# Reading the interface of a minibinder against a CdiI immunity protein

The starting design is a helical minibinder of 69 residues, set against a CdiI family contact-dependent growth inhibition immunity protein from an unclassified Variovorax. Every structure and outcome here comes from computation, and none has been tested in the lab.

Target sequence: MIVDPVHEKWASAFFNGDFFLVEAKSGYRSCVSDAERYQCQMAAGATDEELGQAVVEALTQSRFVTPENSEEFDRLFDPARIAASYAAWVASLLEKYQYKNKNSLFKKMLLCNVSMVADEIKISPTIHKKLELWGREKGDGIQDSFVAIDSPVEKIGQTLRAAFSRCEQ

Starting binder sequence: MDYEELFEELDDMLDNGDLDEDKLEELIEEAAEIGGGYWLKDFVEETGNYEAIAALLEDYLYKEAEKEQ

A model of the two together, with the target as the first chain:
């Protein structure tokens, strides 16, 4: 008895002390990074306006892809494409910021999950569980933040920055 | 468990943010015991991208549950 998911848009926001990265995610029930869509990297000194603009653009470019569009859906969820895109993404960050290895890149990385349903943005801080795994735990007490998509971009950015301060390691 | 039950369990974990690698690997093992998804084990070992692994598992379970209906 599986019902259709509600229409949703997604993004991920990362911060490791050296840079911010905001990227669009696309999907249907679950989502994956969308290498054909928005990604923005910003210096650690990024303003609330810059962060908020990146969130809005990533959500704007997020795709809700139904299984009826089987060619696009199958391309988005192709394991070989996902693996190659992730490896390229990691390799590009290691090169750009001159990290020695994945441990240096990800050791202090924070992640906030961003989603939008019906013009309300949810920003969810995460717990850094393993080098490349972020999530939540039942009873962790971490509060999600909500902000309307039509809010001033600096308010959206402020909300994201506050959410990063609630991420745990 | 059948594919629909596994799908609903994974979906619940994702909605609650309760995913960890041990639970993810258990779901992959259970899916493999029903009849498929062995390639997900190899993918886990090769990538380190747990978000993508969870998404691929959910897509796989959804498609298999659809076939049962």
């Amino acid at each position: 008895m599986i019902v259709d998911p509600v229409h949703e848009k997604w993004a991920s926001a990362f911060f490791n002390g050296d840079f911010f990265l905001v990227e669009a995610k696309s999907g249907y029930r679950s989502c994956v990074s969308d290498a054909e869509r928005y990604q923005c990297q910003m210096a650690a000194g990024a303003t609330d306006e810059e962060l908020g603009q990146a969130v809005v653009e990533a959500l704007t470019q997020s795709r809700f892809v139904t299984p009826e569009n089987s060619e696009e859906f199958d391309r988005l969820f192709d394991p070989a494409r996902i693996a190659a895109s992730y490896a390229a993404w990691v390799a590009s960050l290691l090169e750009k910021y001159q990290y020695k290895n994945k441990n240096s890149l990800f050791k202090k990385m924070l992640l906030c999950n961003v989603s939008m349903v019906a013009d309300e943005i949810k920003i969810s801080p995460t717990i850094h569980k393993k080098l490349e795994l972020w999530g939540r735990e039942k009873g962790d007490g971490i509060q999600d933040s909500f902000v309307a998509i039509d809010s001033p971009v600096e308010k959206i950015g402020q909300t994201l920055r506050a959410a990063f301060s609630r991420c745990e390691q | 468990m059948d594919y629909e039950e596994l799908f609903e369990e994974l979906d619940d974990m994702l909605d609650n943010g309760d995913l960890d690698e041990d639970k993810l690997e258990e779901l992959i093992e259970e899916a493999a015991e029903i009849g498929g998804g062995y390639w997900l084990k190899d993918f886990v070992e090769e990538t380190g991208n747990y978000e993508a692994i969870a998404a691929l598992l959910e897509d796989y379970l959804y498609k298999e549950a659809e076939k049962e209906q």

The binder's fourth helix runs along the target, meeting polar Lys25 and Ser30 and nonpolar Phe73, Phe77 and Ile82. Its third helix rests against target Pro79 and Ala83, while its first reaches the target's N-terminus. The loop after that first helix lies beside target Lys129 and Arg136.

Each round mutates the best design so far, called the parent, and is judged against it.

## Helix 4 and the first loop

Problem: In round 1, what does Y50W+E58Q do in helix 4?

Solution: Predicted affinity rises, and this becomes the parent. Binder Trp50 leans on target Leu133 as the tyrosine did. Binder Gln58 keeps the glutamate's hydrogen bond to target Ser30 and adds one to that residue's backbone. An amide can donate hydrogen bonds as well as accept them, which may help, though neither mutation is tested alone.

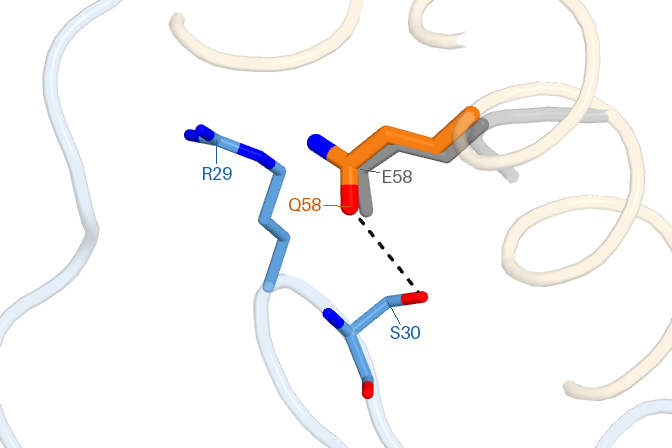
E58Q beside target Arg29 and Ser30, with the old side chain in gray, the new one in orange and target residues in blue. These views use one predicted model apiece and draw its polar contacts as dashes; a bond that most other predictions lack is treated as absent in the text.

Problem: How does the loop mutation D20W fare in round 2?

Solution: Predicted binding is about level, so the parent stays. Binder Asp20 only grazes target Lys129 and Leu133, whereas tryptophan lies against Lys129 and Glu137. Covering these charged residues with a large ring seems to earn little.

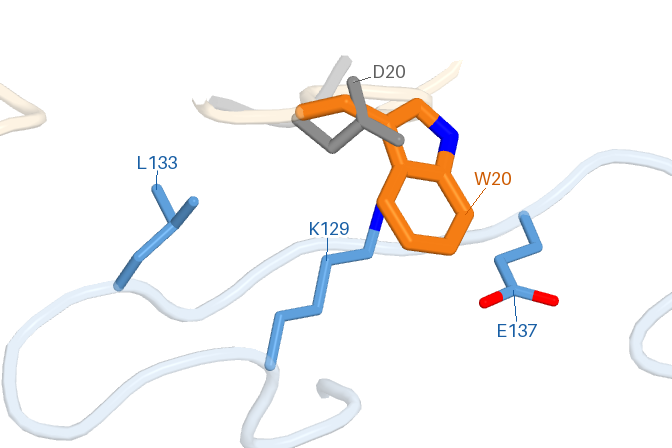
D20W with target Lys129, Leu133 and Glu137.

## Helix 3 and the loops

Problem: Round 3 pairs loop and helix 3 mutations, D20E+F43W. What follows?

Solution: The variant is less likely to bind, by the model, and is dropped. In the parent, binder Phe43 sits against target Pro79 and Ala83, with Asp20 at the fringe. Tryptophan may be too bulky at 43, but the variant cannot be placed reliably, so the cause is uncertain.

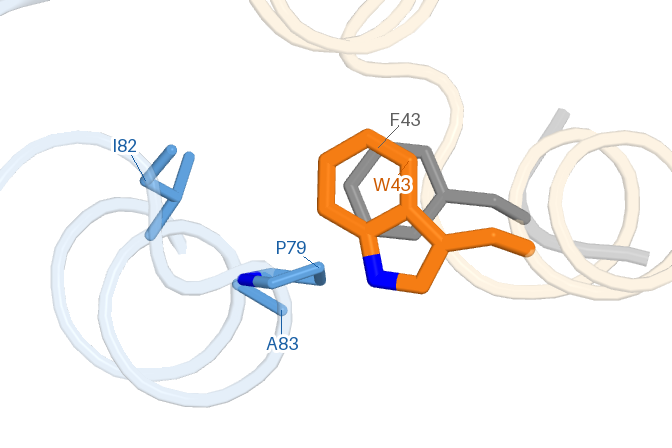
F43W with target Pro79, Ile82 and Ala83.

Problem: What does N49V, just before helix 4, change in round 4?

Solution: Predicted affinity hardly moves, and the parent is kept. Valine meets target Tyr86 as asparagine did, but the binder shifts. Its Trp39 gains target Ala80 and Ala83, and its Leu40 replaces Phe43 against target Pro79, while some packing with target Ile2 and Lys130 is lost. The gains and losses may cancel.

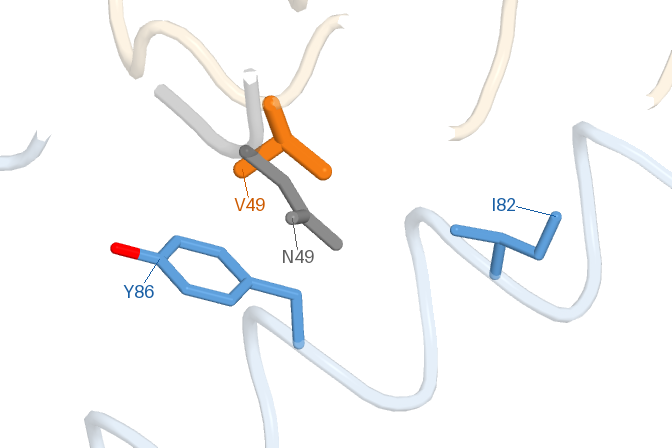
N49V with target Ile82 and Tyr86.

Problem: What is the effect of N16Q+T47V in round 5?

Solution: The pair underperforms in silico and is set aside. Binder Asn16, ending helix 1, brushes target Arg136 in the parent, and loop residue Thr47 brushes target Tyr86. With no dependable structure for the variant, contacts cannot explain the decline.

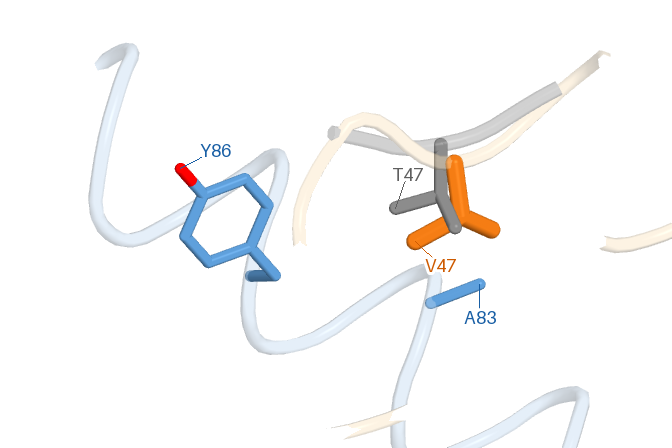
T47V with target Ala83 and Tyr86.

## The target's phenylalanines and its charged edge

Problem: Round 6 puts D59V into helix 4. How does it compare?

Solution: It is predicted to bind far more tightly and becomes the parent. Binder Asp59 was touching target Phe73, while valine engages both Phe73 and Phe77. A carboxylate is costly to pull out of water, so a nonpolar side chain probably suits these rings much better. Nearby, binder Tyr62 reaches target Pro67 and binder Lys63 forms a salt bridge with target Asp74, although binder Glu21 loses its packing against target Lys130.

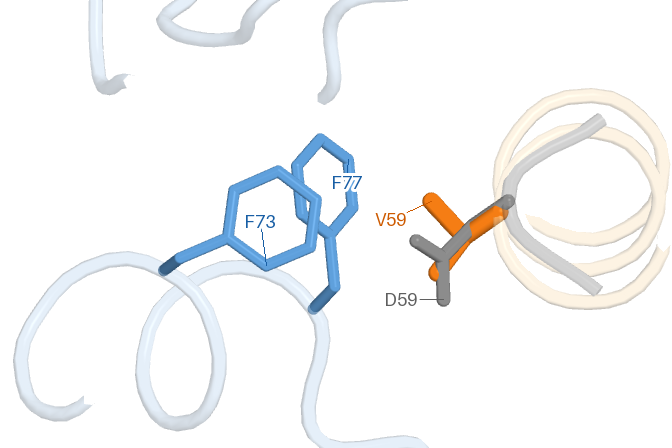
D59V with target Phe73 and Phe77.

Problem: What comes of D18E+E46S, in the first loop and helix 3, in round 7?

Solution: Predicted affinity rises sharply, and both mutations carry forward. Binder residue 18 still skims target Arg136, trading a faint touch on Glu137 for one on Lys138. Binder residue 46 has no lasting target contact in either form. A new salt bridge joins binder Asp20 to target Lys129, suggesting an indirect benefit in the loop, but the credit cannot be divided between the mutations.

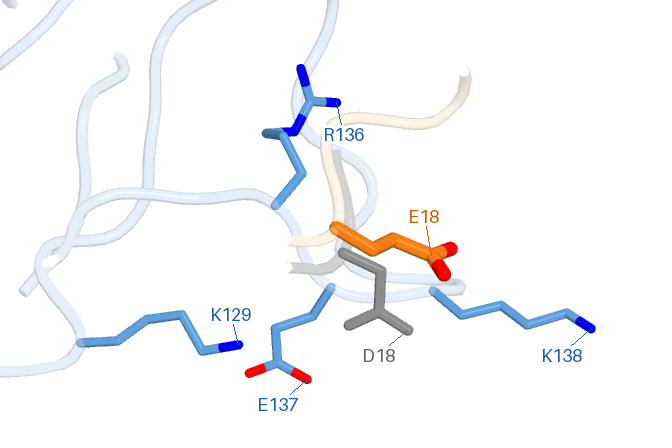
D18E with target Lys129, Arg136, Glu137 and Lys138.

## Along the first half of helix 4

Problem: Does N49D make a difference in round 8?

Solution: Modelled binding is essentially unchanged, so Asn49 stays. Aspartate rests against target Tyr86, as asparagine and valine do. This contact appears to tolerate quite different chemistries at similar size.

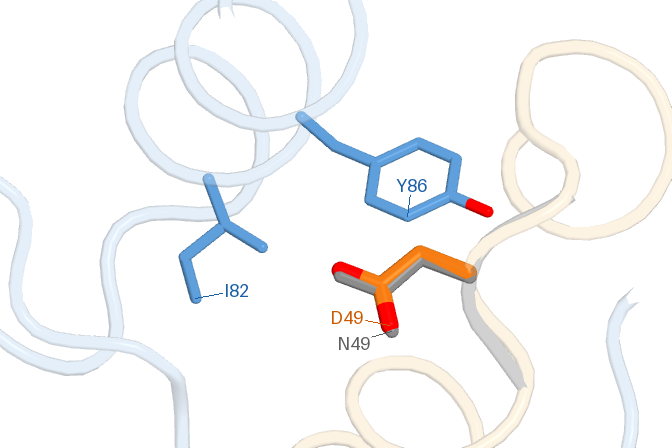
N49D with target Ile82 and Tyr86.

Problem: And A55T, in round 9?

Solution: It performs about the same in silico and is not kept. Binder Ala55 lightly touches target Ser30, Cys31, Val32 and Phe77. Threonine fits more closely against them and hydrogen bonds to the Cys31 backbone. The cost of burying a hydroxyl may offset those gains.

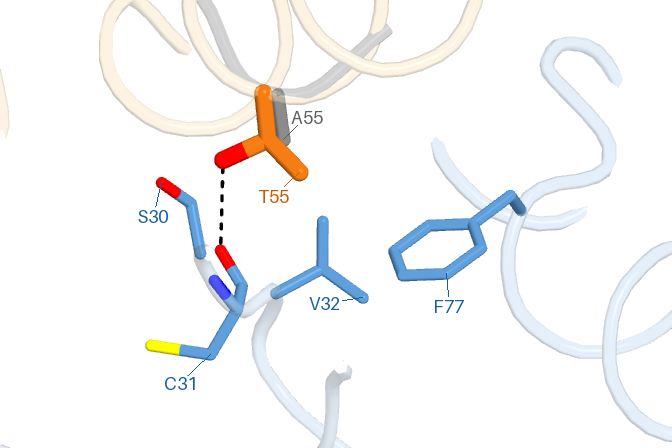
A55T with target Ser30, Cys31, Val32 and Phe77.

Problem: Where does N16D+A52W take the design in round 10?

Solution: It is predicted to bind far more weakly and is discarded. Binder Ala52 just reaches target Val32 and Ile82, whereas tryptophan presses against Ile82 and Ala83. Binder residue 16 loses its light touch on target Arg136, and the bridge from binder Asp20 to target Lys129 disappears. Crowding at 52 or a disturbed loop could be responsible.

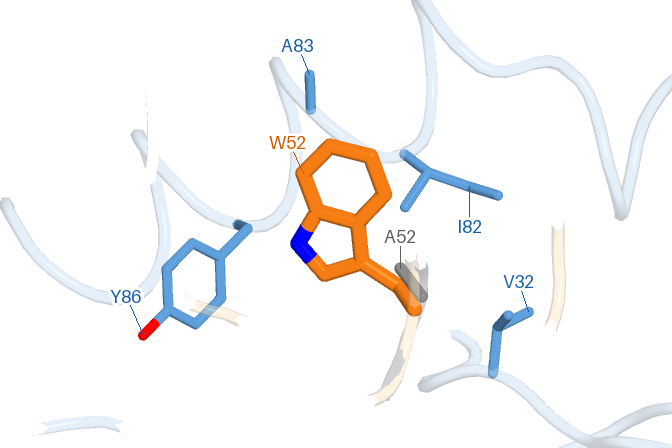
A52W with target Val32, Ile82, Ala83 and Tyr86.

## The first loop and helix 2

Problem: What happens with the loop mutation G17D in round 11?

Solution: Predicted affinity falls, so Gly17 remains. Aspartate preserves the glycine's backbone hydrogen bond with target Arg136, adds packing there and hydrogen bonds to target Asn113. Binder Glu18 also settles against target Lys138, yet binder Asp20 loses its bridge to target Lys129. Glycine may allow a loop shape worth more than the added contacts.

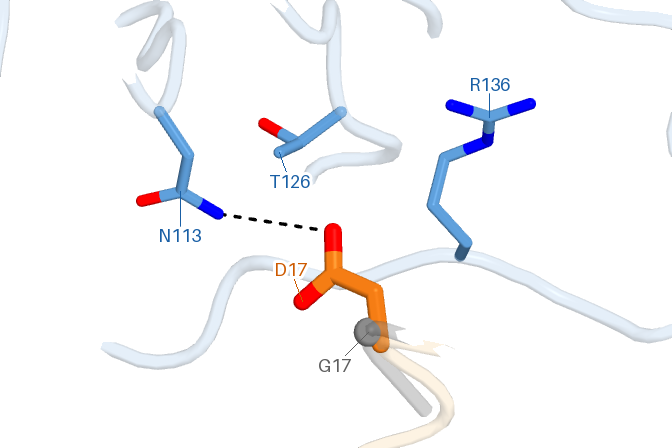
G17D with target Asn113, Thr126 and Arg136.

Problem: Round 12 alters helix 2 with I28Y+E29N. What is the result?

Solution: The variant underperforms in silico and is left behind. Neither position holds a contact with the target before or after, so the interface offers no explanation. An effect on the binder's own fold is possible.

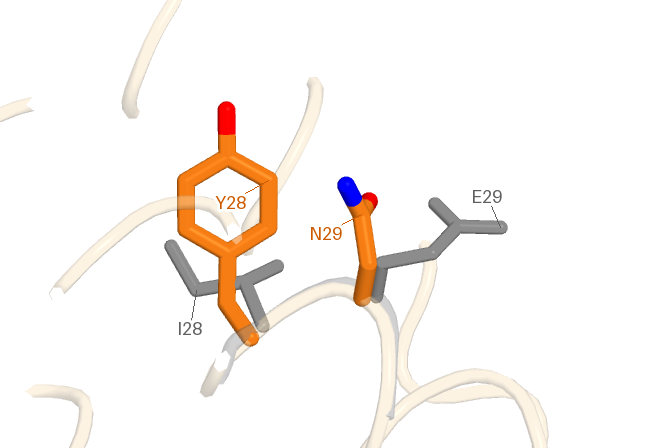
I28Y+E29N, with no target residue near enough to draw.

## Around the rim

Problem: How does E4F+K63E, in helices 1 and 4, do in round 13?

Solution: Predicted affinity holds roughly steady, and the parent stands. Binder residue 4 trades a hydrogen bond to the target Met1 backbone for nonpolar contact with Ile2. Binder residue 63 gives up its salt bridge to target Asp74 and merely grazes Phe73. Either the changes compensate, or neither original contact matters much.

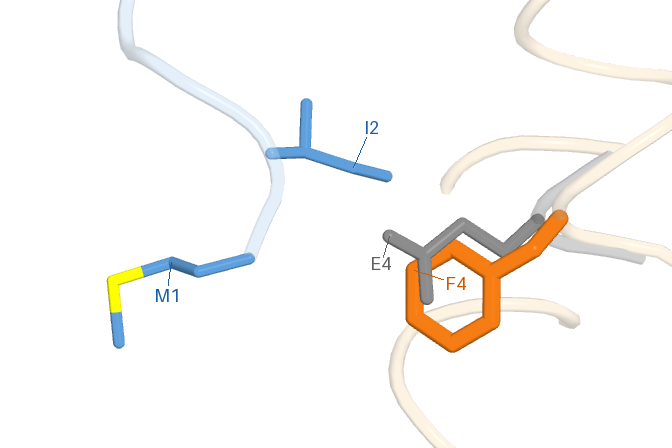
E4F with target Met1 and Ile2.

Problem: What about T47I, in the loop after helix 3, in round 14?

Solution: It is predicted to diminish binding greatly and is rejected. Threonine's light touch on target Tyr86 gives way to isoleucine against Ala83, and binder Glu18 moves against target Lys138. These contacts do not explain the drop. Valine here also belonged to a losing variant, so the loop may depend on threonine's hydroxyl.

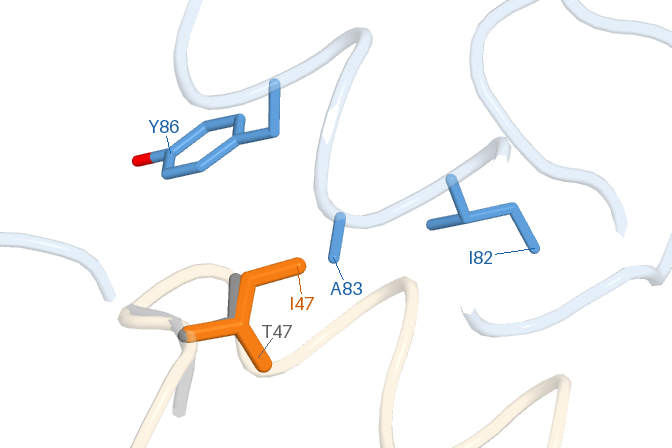
T47I with target Ile82, Ala83 and Tyr86.

## Helix 4 against the target's strands

Problem: What does E18D+E51Q bring in round 15?

Solution: The design is far less likely to bind, by the model, and the parent stays. Binder Glu51 lies against target Lys25 and forms a salt bridge with it, while neutral glutamine offers only a hydrogen bond. Binder Asp18 takes over the bridge to target Lys129 from Asp20. Losing the charge pair and undoing part of round 7 may both contribute.

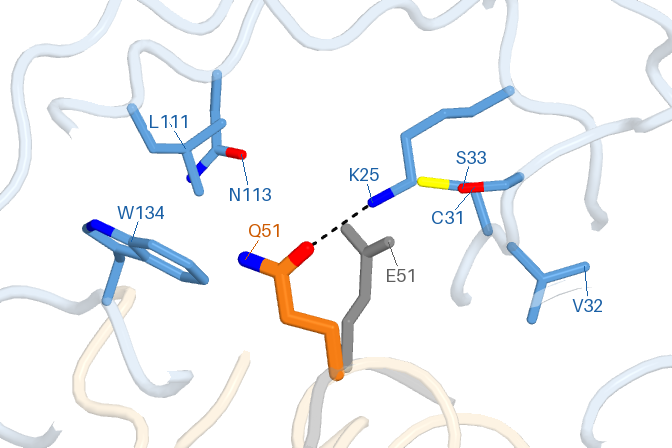
E51Q with target Lys25 and surrounding residues, including Ser33, Asn113 and Trp134.

Problem: How does helix 4 respond to A55P+Q58F in round 16?

Solution: Predicted affinity falls steeply, and neither mutation is kept. Proline sits closer than alanine to target Ser30, Cys31, Val32 and Phe77, but tends to disrupt helices. Phenylalanine meets target Tyr28 and Arg29 while forfeiting the glutamine's hydrogen bonds to Ser30. Other contacts rearrange too: binder Asp11 gains a bridge to target Arg29, and binder Gly17 loses its backbone bond to target Arg136. Either mutation could drive the loss.

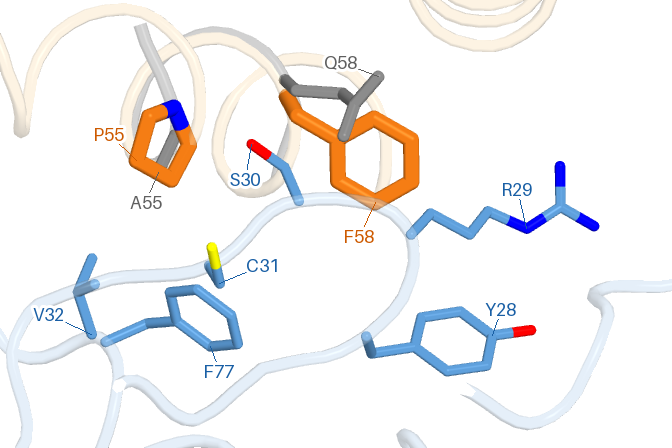
A55P+Q58F with target Tyr28, Arg29, Ser30, Cys31, Val32 and Phe77.

Problem: Round 17 replaces two alanines through A52V+A55G. With what effect?

Solution: The variant underperforms badly in silico and is dropped. The parent's alanines both lie lightly against target Val32, but the variant has no trustworthy placement to compare. Valine and glycine each favor helices less than alanine does, which might unsettle helix 4.

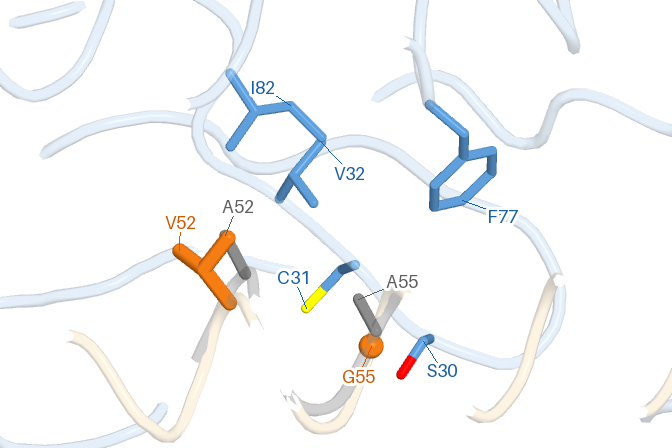
A52V+A55G with target Ser30, Cys31, Val32, Phe77 and Ile82.

Problem: What does E8D+A52S, in helices 1 and 4, do in round 18?

Solution: It is predicted to bind more weakly, so the parent is retained. Serine skims target Val32 and Ile82 as alanine did, while the shorter binder Asp8 loses a faint contact with target Ile2. A hydroxyl may suit the nonpolar neighbors of position 52 poorly, though its effect is not isolated.

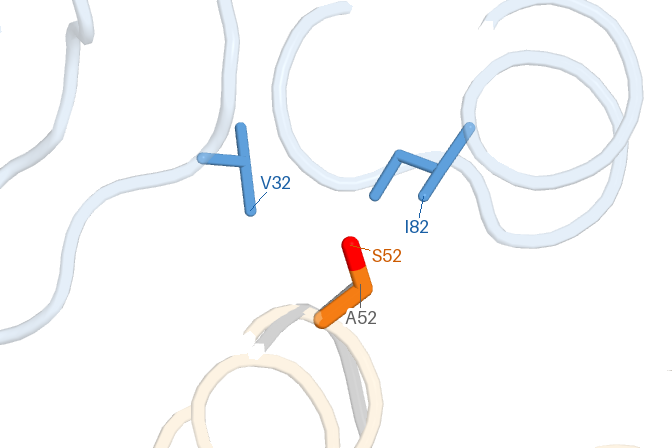
A52S with target Val32 and Ile82.

## The whole interface

The best design is the one from round 7. It carries D18E+E46S+Y50W+E58Q+D59V and is predicted to bind far more tightly than the start, with a confidently modelled interface.

Final binder sequence: MDYEELFEELDDMLDNGELDEDKLEELIEEAAEIGGGYWLKDFVESTGNWEAIAALLQVYLYKEAEKEQ

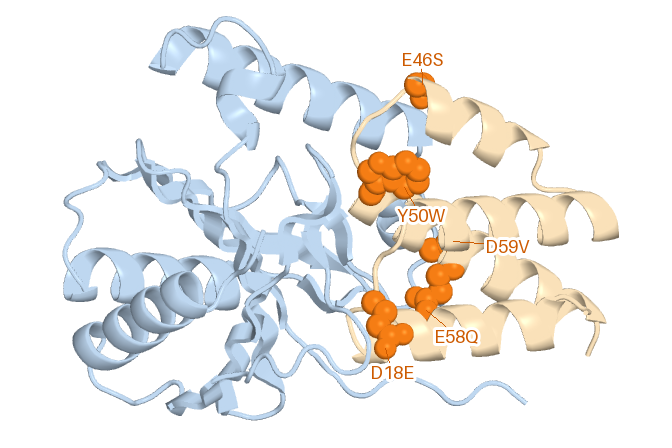
The final complex, with the target in pale blue, the binder in pale orange and side chains that differ from the start as orange spheres.

For this target, the predictions favor a fourth helix that matches the mixed chemistry beneath it. The clearest lesson is nonpolar Val59 against target Phe73 and Phe77, the only gain traced to a single mutation. Paired mutations also support an acidic Glu51 facing target Lys25 and a hydrogen-bonding Gln58 at target Ser30. Alanine is the safest choice at binder position 52, although every alternative came with a second mutation. Position 55 accepts alanine or threonine.

Around these, the best design keeps hydrophobic binder side chains: Phe7 and Tyr62 on target Ile2, Trp39, Phe43 and Leu56 around target Pro79, and Trp50 on target Leu133. In the first loop, the predictions favor Gly17 bonded to the target Arg136 backbone, and Glu18 (introduced with Ser46) alongside an Asp20 that bridges to target Lys129. Binder position 49 is permissive, while 47 does best as threonine.

The predictions argue against a charge at 59, a branched hydrophobic residue at 47 and, more tentatively, bulk at 52 or helix-breaking residues at 55. Added contacts alone are a poor guide, since several variants gain them while predicted affinity stays level or falls.